Designing a minibinder against GraR

The target is GraR, a response regulator protein from Bacillota. The site is a mostly helical surface with adjoining loops, where exposed hydrophobic side chains lie beside acidic ones.

Target sequence: MEILLIEDDMTLFNELSTELEQWDFQVKGVDDFGDVLSLFEQMNPAIVIMDVKLPKYDGFYWTRKIREVSNTPILFLSSRDNPMDQVMSMELGADDFVQKPFNTSILIAKIQAIYRRVYEFSKDEKRVIQWQKATLDLAKDSINKDDTIIYLSKTEMIILEMLVKKQDQIVNRDTIITALWDDEAFVSDNTLTVNVNRLRKKLDEIDMKDAIETKIGKGYMAHGTS

The starting design is a 79-residue minibinder that meets the site with two helices: DYEEKFEEAKRKFKKVLSNYKLNVSLLKEFLKYYKENGEEDSEKYKYLLKYFTTNLPRMRRYMIKLLAEMKYYKKKINQ

Backbone model:
């Protein structure tokens, strides 16, 4: 499994790489902190470990750039000196964080948990929802339409499930945000907006971009028919 | 089944209460950090302040709603 470790402190990088390689992870670093996105796209890593403080642009900047093109899991390394990094990382679409200084065993456990959640299918496969001409698989966080399968983030699927279960009805923003708090401690109106936009972009790949309607000032609605 | 509904509301309440306590703790550290560093006019400060001032009241409202639901379900279980 390939990990992209974005860390400019070479002592920490070498320590983390050594520990991760003992767990059979393949670790690659960054030579050019001005263009992390090109390396990410070339490498297509299974997980990104992202430090907040980086040369030229910070980890929040690169998280936004990666999220424009990918749902690859991002684990933040947050600093004790700035306690708000945890909020910012999750608001921007990170999957989890580890606060420095950290225990390597905690880091490994978090990486393994992310891997199971994102790349391993649940054994409970009875959770399927039909929506228009598509099939939502809640165990795999996937949508299948006309032999095309797209994968959603867990957050995107939670949102979609709520909208589809109340199709043709407005689901207000508060209802969606409060439901997301079951899985995430840091969810805001911006979190919702960003995830709905990502969801629509993915639905466009199966010609279902217009299946979710924004009801300005109220919330969102999934259409039951095209 | 009102017992299942009660336990689900209780689970949700415990989760949001834990999140609320975490967010209150972070708000205190946030205010201390930005005041001590003189960065109270930064875009990052303004963004995070809006996050807390919007979400903490929302969390409180949700907890009040869940408590009311648990009270209602408990009454129905006892009938």
């Amino acid at each position: 499994m390939e990990i992209l470790l974005i860390e400019d402190d070479m002592t920490l990088f070498n320590e983390l790489s050594t520990e991760l390689e003992q767990w059979d992870f393949q670790v690659k670093g960054v030579d050019d902190f001005g263009d992390v996105l090109s390396l990410f796209e070339q490498m297509n890593p299974a997980i990104v470990i992202m430090d907040v403080k980086l040369p030229k642009y910070d980890g929040f900047y690169w998280t936004r750039k990666i999220r424009e093109v990918s749902n690859t899991p991002i684990l933040f390394l947050s600093s004790r000196d700035n306690p708000m990094d945890q909020v910012m990382s999750m608001e921007l679409g990170a999957d989890d964080f580890v606060q420095k200084p950290f225990n390597t065993s905690i880091l490994i456990a978090k990486i393994q948990a992310i891997y199971r959640r994102v790349y391993e299918f649940s054994k409970d496969e009875k959770r399927v929802i039909q929506w228009q001409k598509a099939t939502l698989d809640l165990a795999k966080d996937s949508i299948n339409k006309d032999d095309t399968i797209i994968y959603l983030s867990k957050t995107e699927m939670i949102i979609l499930e709520m909208l589809v279960k109340k199709q043709d009805q407005i689901v207000n923003r508060d209802t969606i945000i409060t439901a997301l708090w079951d899985d995430e401690a840091f969810v805001s109106d911006n979190t919702l907006t960003v995830n709905v936009n990502r969801l629509r972009k993915k639905l466009d790949e199966i010609d279902m971009k217009d299946a979710i309607e924004t009801k300005i000032g109220k919330g969102y609605m999934a259409h039951g028919t095209s | 089944d009102y017992e299942e509904k009660f336990e689900e509301a209780k689970r949700k309440f415990k989760k949001v209460l834990s999140n609320y306590k975490l967010n209150v703790s972070l708000l205190k550290e946030f205010l201390k950090y930005y005041k001590e560093n003189g960065e109270e006019d930064s875009e990052k400060y303004k963004y995070l302040l809006k996050y807390f001032t919007t979400n903490l009241p929302r969390m409180r409202r949700y907890m009040i709603k869940l408590l009311a639901e648990m009270k209602y379900y408990k009454k129905k279980i006892n009938q």

All structures and binding changes here come from a computational model judging predicted interfaces, and none is measured. Each trial edits the template, meaning the best design so far. Residues numbered 80 or above below are the target's, and the rest are the binder's.

Trial 1 makes the edits K15L, F30S and F52D. Assuming the binder acquires them, the complex is predicted to be less stable. In the template, K15 on helix 1 rests against D182, while F30 on helix 1 and F52 on helix 2 both touch M84. The variant has no reliable pose, but a small polar group and a charge are plausibly poor substitutes for two rings around a methionine.

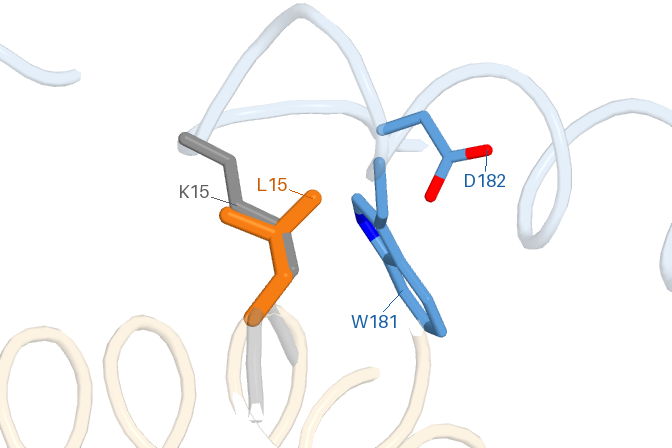
K15L near target W181 and D182, with the old side chain gray, the new one orange and target residues blue. Throughout, dashed lines are the polar contacts of just the one model drawn; the discussion ignores those that don't recur across predictions.

Trial 2 tries R11S, Y34I and Y62S. Here's my read on the prediction: probably a loss in affinity. R11 forms a salt bridge with D182, Y62 lies against T178 and W181, and Y34 has no consistent partner. The new contacts are uncertain, though serine seems too short to replace either the bridge or the aromatic packing.

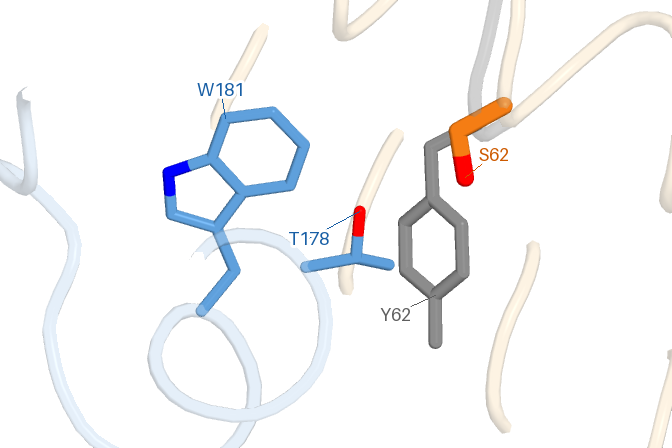
Y62S beside target T178 and W181.

Trial 3 combines N23F, Y33S and R58M. Relative to the template, this is expected to bind worse. N23 touches F186 and Y33 grazes D81. R58, on helix 2, lies along I177 and W181 while pairing with D174 and D189. The model cannot place the variant with confidence, but methionine cannot make those salt bridges, which may contribute.

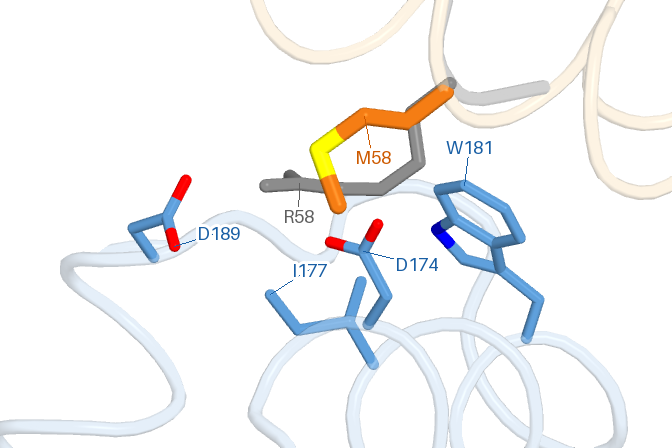
R58M among target D174, I177, W181 and D189.

Trial 4 introduces L22F, L26F and R58Y. With these edits, the modelled complex is less stable. Both helix 1 leucines contact F186, and L26 also reaches P83 and M84. With no dependable pose, I can only suggest that the rings crowd this patch, or that the charge of R58 is missed.

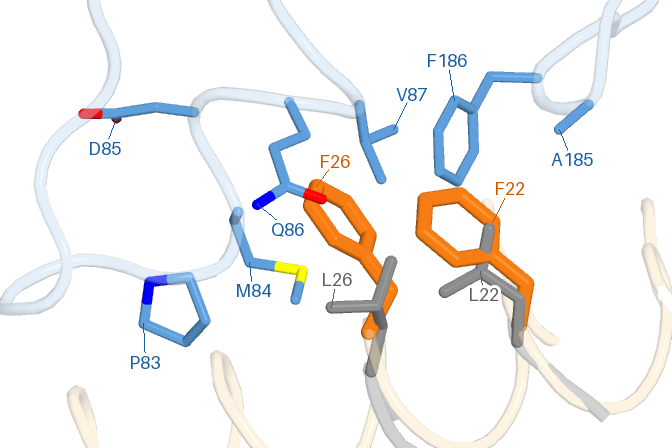
L26F and L22F near target P83, M84 and F186.

Trial 5 tries N19F, N23H and K44D. My read on the prediction: probably a large gain in affinity. On helix 1, N19 touches only A185, whereas F19 reaches W181, A185 and F186. H23 keeps the F186 contact and adds M90. On helix 2, D44 sits against M84, where K44 only brushes N82 and M88. Covering more hydrophobic surface with rings is a likely benefit, although no edit is isolated.

The neighbours shift too. R11 moves its salt bridge from D182 to D183 and hydrogen bonds to the D182 backbone, K12 pairs with D182, and E8 no longer holds a like charge near it. L22 leaves F186. All three edits go into the template.

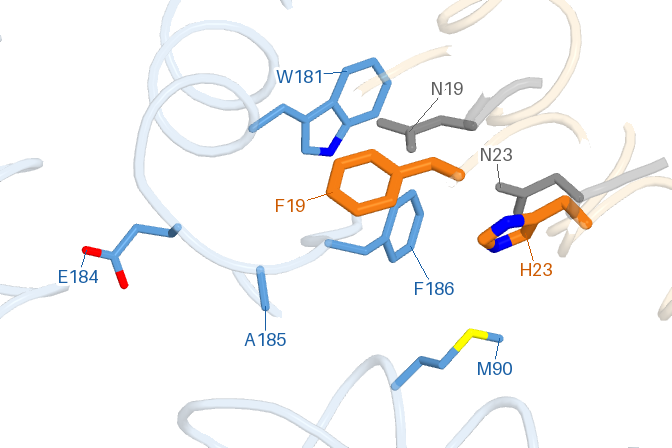
N19F and N23H with target M90, W181, A185 and F186.

Trial 6 combines L22V, L48M and Y51M. Relative to the new template, predicted binding is far worse. L22 now touches F97, L48 sits against P83, M84 and V87, and Y51 spans V87, E91, F186 and S188. No clear pose emerges, but a shorter valine and two flexible methionines may fit those surfaces less snugly.

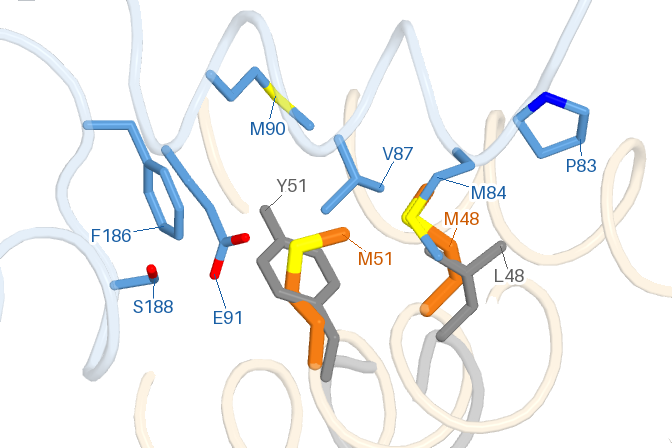
Y51M and L48M near target M84, V87, E91 and F186.

Trial 7 makes E29P, Y51W and T54I. Assuming the binder takes these on, the complex is expected to be much less stable. E29 has a salt bridge to R80, Y51 lies across V87 and F186, and T54 skims D189. The variant's placement is unresolved. Proline could distort helix 1 as well as removing the bridge, and tryptophan may be too bulky at 51.

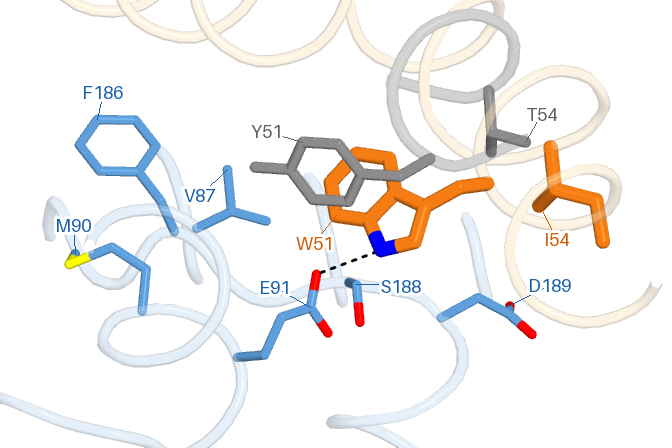
Y51W and T54I near target V87, F186 and D189.

Trial 8 tries D44A, Y51I and R58W. I read the prediction as a large loss in affinity. The edits alter the side chain touching M84, remove the ring over V87 and F186, and take away the charge facing D174 and D189. Any of these could matter, and there is no trustworthy pose to separate them.

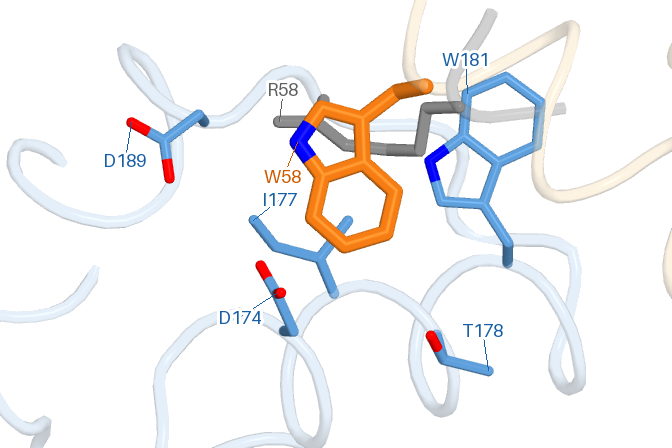
R58W among target D174, I177, W181 and D189.

Trial 9 combines H23M, D44L and Y47H. Against the template, this is predicted to bind far worse. H23 contacts M90 and F186, D44 and Y47 share M84, and Y47 hydrogen bonds to E91. The replacements cannot be placed reliably, though the shorter histidine might fail to reach E91.

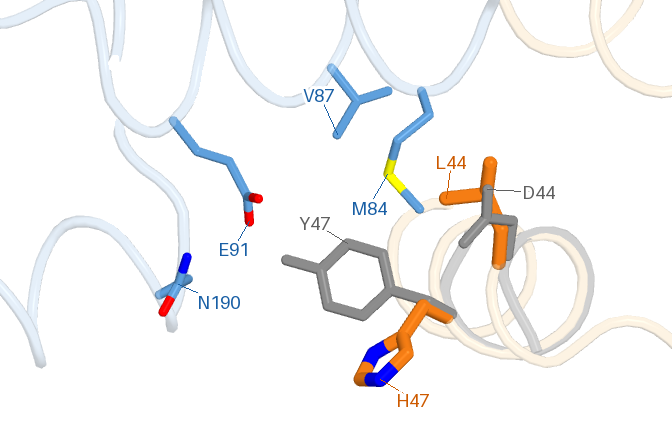
Y47H and D44L beside target M84, V87 and E91.

Trial 10 introduces F30G, R58A and Y62A. Given these edits, the computed complex is much less stable. F30 touches P83, R58 holds its salt bridges, and Y62 covers T178 and W181 while hydrogen bonding to D182. The resulting pose is uncertain, but such small residues presumably leave these surfaces bare, and glycine may loosen the helix.

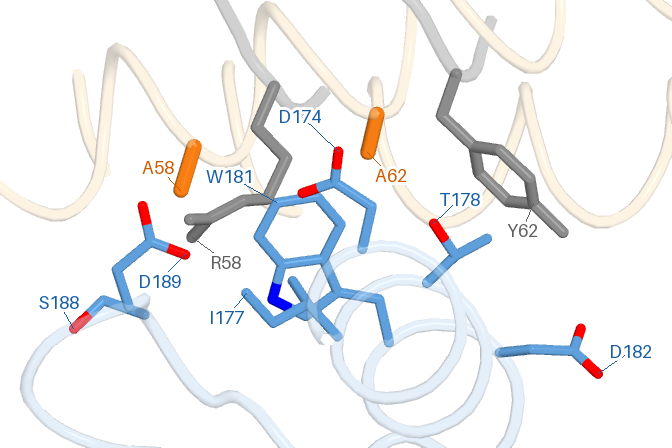
R58A and Y62A near target D174, T178, W181 and D189.

Trial 11 tries F19Y, H23N and E29Q. Here's my read on the model: probably a loss in affinity. Y19 keeps W181 and F186 but loses A185, N23 only grazes M90 and F186, and Q29 trades the R80 salt bridge for a hydrogen bond to Q86. Elsewhere, R11 loses D183, N55 leaves F186, and K15 touches E184 without bonding to its backbone. Looser packing around F186 is a reasonable explanation, though the edits cannot be separated.

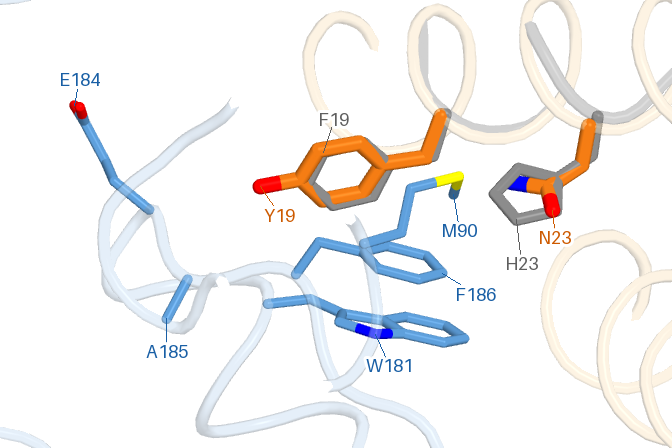
F19Y and H23N with target M90, W181, A185 and F186.

Trial 12 combines L22Q, Y47W and N55E. Relative to the template, expected binding is far worse. L22 meets F97, Y47 meets M84 and E91, and N55 meets F186. Lacking a firm pose, I suspect that glutamine and glutamate suit those phenylalanines poorly, and that tryptophan cannot reproduce the tyrosine's hydrogen bond geometry.

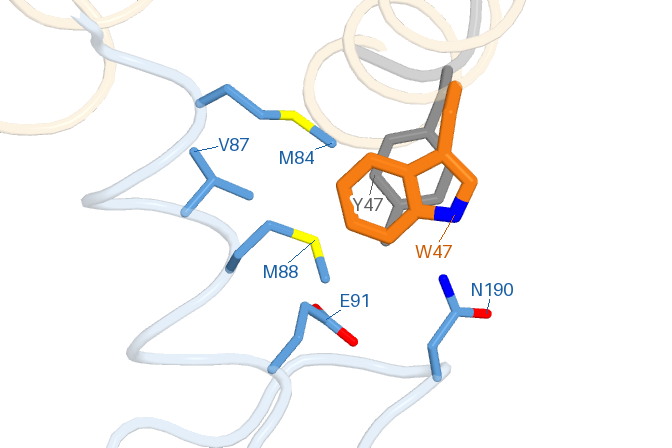
Y47W beside target M84, V87, M88 and E91.

Trial 13 makes F6Y, K10E and E29N. Assuming the binder acquires them, the complex is predicted to be more stable. Positions 6 and 10 on helix 1 have no lasting target contact before or after. N29 gives up the R80 salt bridge and hydrogen bonds to Q86. Q29 makes the same trade in trial 11, so the contacts alone don't explain the gain. All three edits join the template.

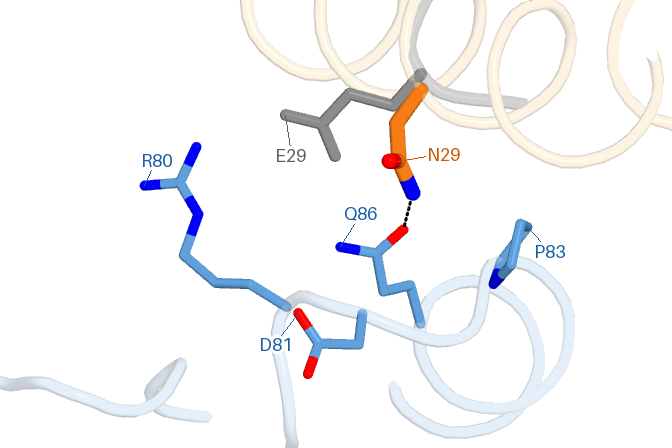
E29N near target R80, P83 and Q86.

Trial 14 tries K12Y, K15F and L22F. My read is a large drop in predicted affinity. K12 pairs with D182, K15 hydrogen bonds to the backbone of W181 and E184, and L22 rests on M90 and F97. The model finds no convincing pose. Aromatic rings are probably poor replacements for lysines along this acidic stretch, and F22 may add crowding.

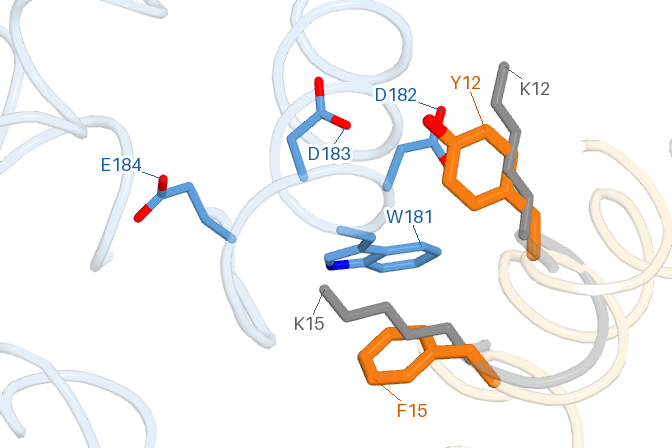
K15F and K12Y beside target W181, D182, D183 and E184.

Trial 15 combines F30W, Y34W and M59I. Compared with the template, modelled binding is far worse. W30 makes fuller contact with P83, while W34 loses the tyrosine's faint touch there. On helix 2, M59 reaches both W181 and F186, but the branched I59 reaches only W181. R11 and K15 form salt bridges with E184, giving up backbone bonds to D182 and E184 and the bridge to D183. The lost F186 contact and this rearrangement could both contribute.

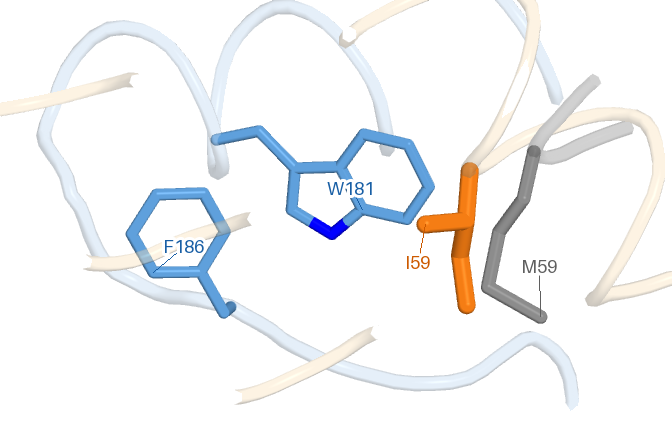
M59I with target W181 and F186.

Trial 16 introduces K15N, L48W and M59V. With these in place, the complex is expected to be much less stable. The new contacts are unclear. Asparagine may fall short of the backbone that K15 reaches, tryptophan may overfill the space L48 occupies by P83, M84 and V87, and valine is unlikely to span W181 and F186.

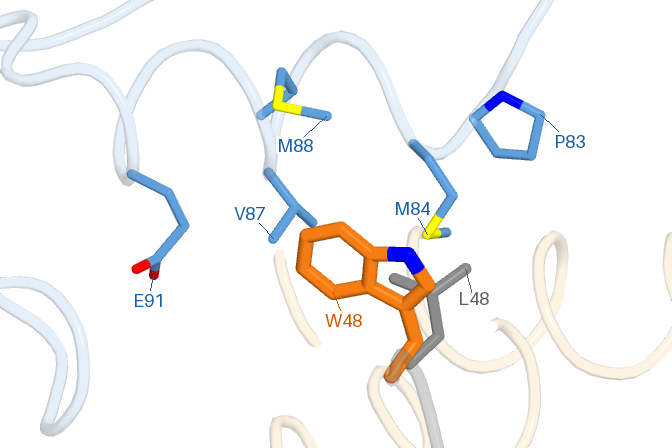
L48W near target P83, M84 and V87.

The best design overall comes from trial 13 and carries F6Y, K10E, N19F, N23H, E29N and K44D. It has a confidently modelled interface and is predicted to bind far better than the start.

Final sequence: DYEEKYEEAERKFKKVLSFYKLHVSLLKNFLKYYKENGEEDSEDYKYLLKYFTTNLPRMRRYMIKLLAEMKYYKKKINQ

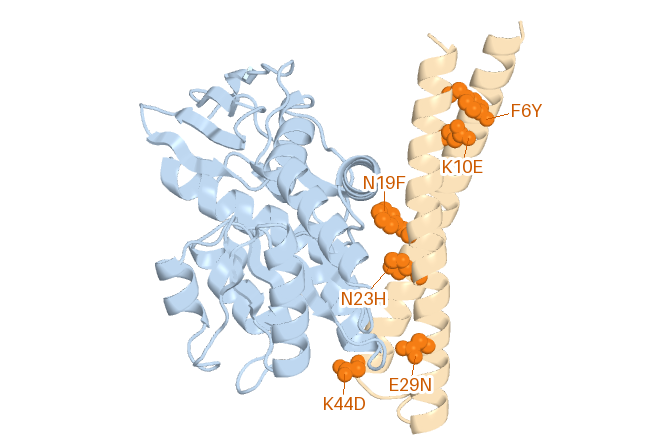
The whole final complex, with the target pale blue, the binder pale orange and side chains that differ from the start as orange spheres.

Against GraR, the predictions favor covering target W181 and F186 with rings and long hydrophobic side chains, here binder F19, H23, M59 and Y62. Across target P83, M84, V87 and M90, they favor leucines at 22, 26 and 48, with tyrosines at 47 and 51 that also reach E91. The target's acidic residues and nearby backbone are best met by long, positive side chains at 11, 12, 15 and 58, with R61 also pairing with D174.

The predictions disfavor sets of edits that remove those positive charges, enlarge the leucines to aromatics, replace the interface tyrosines or put a branched residue at 59. Since every trial changes several positions together, these preferences are inferences from the combinations and their contacts.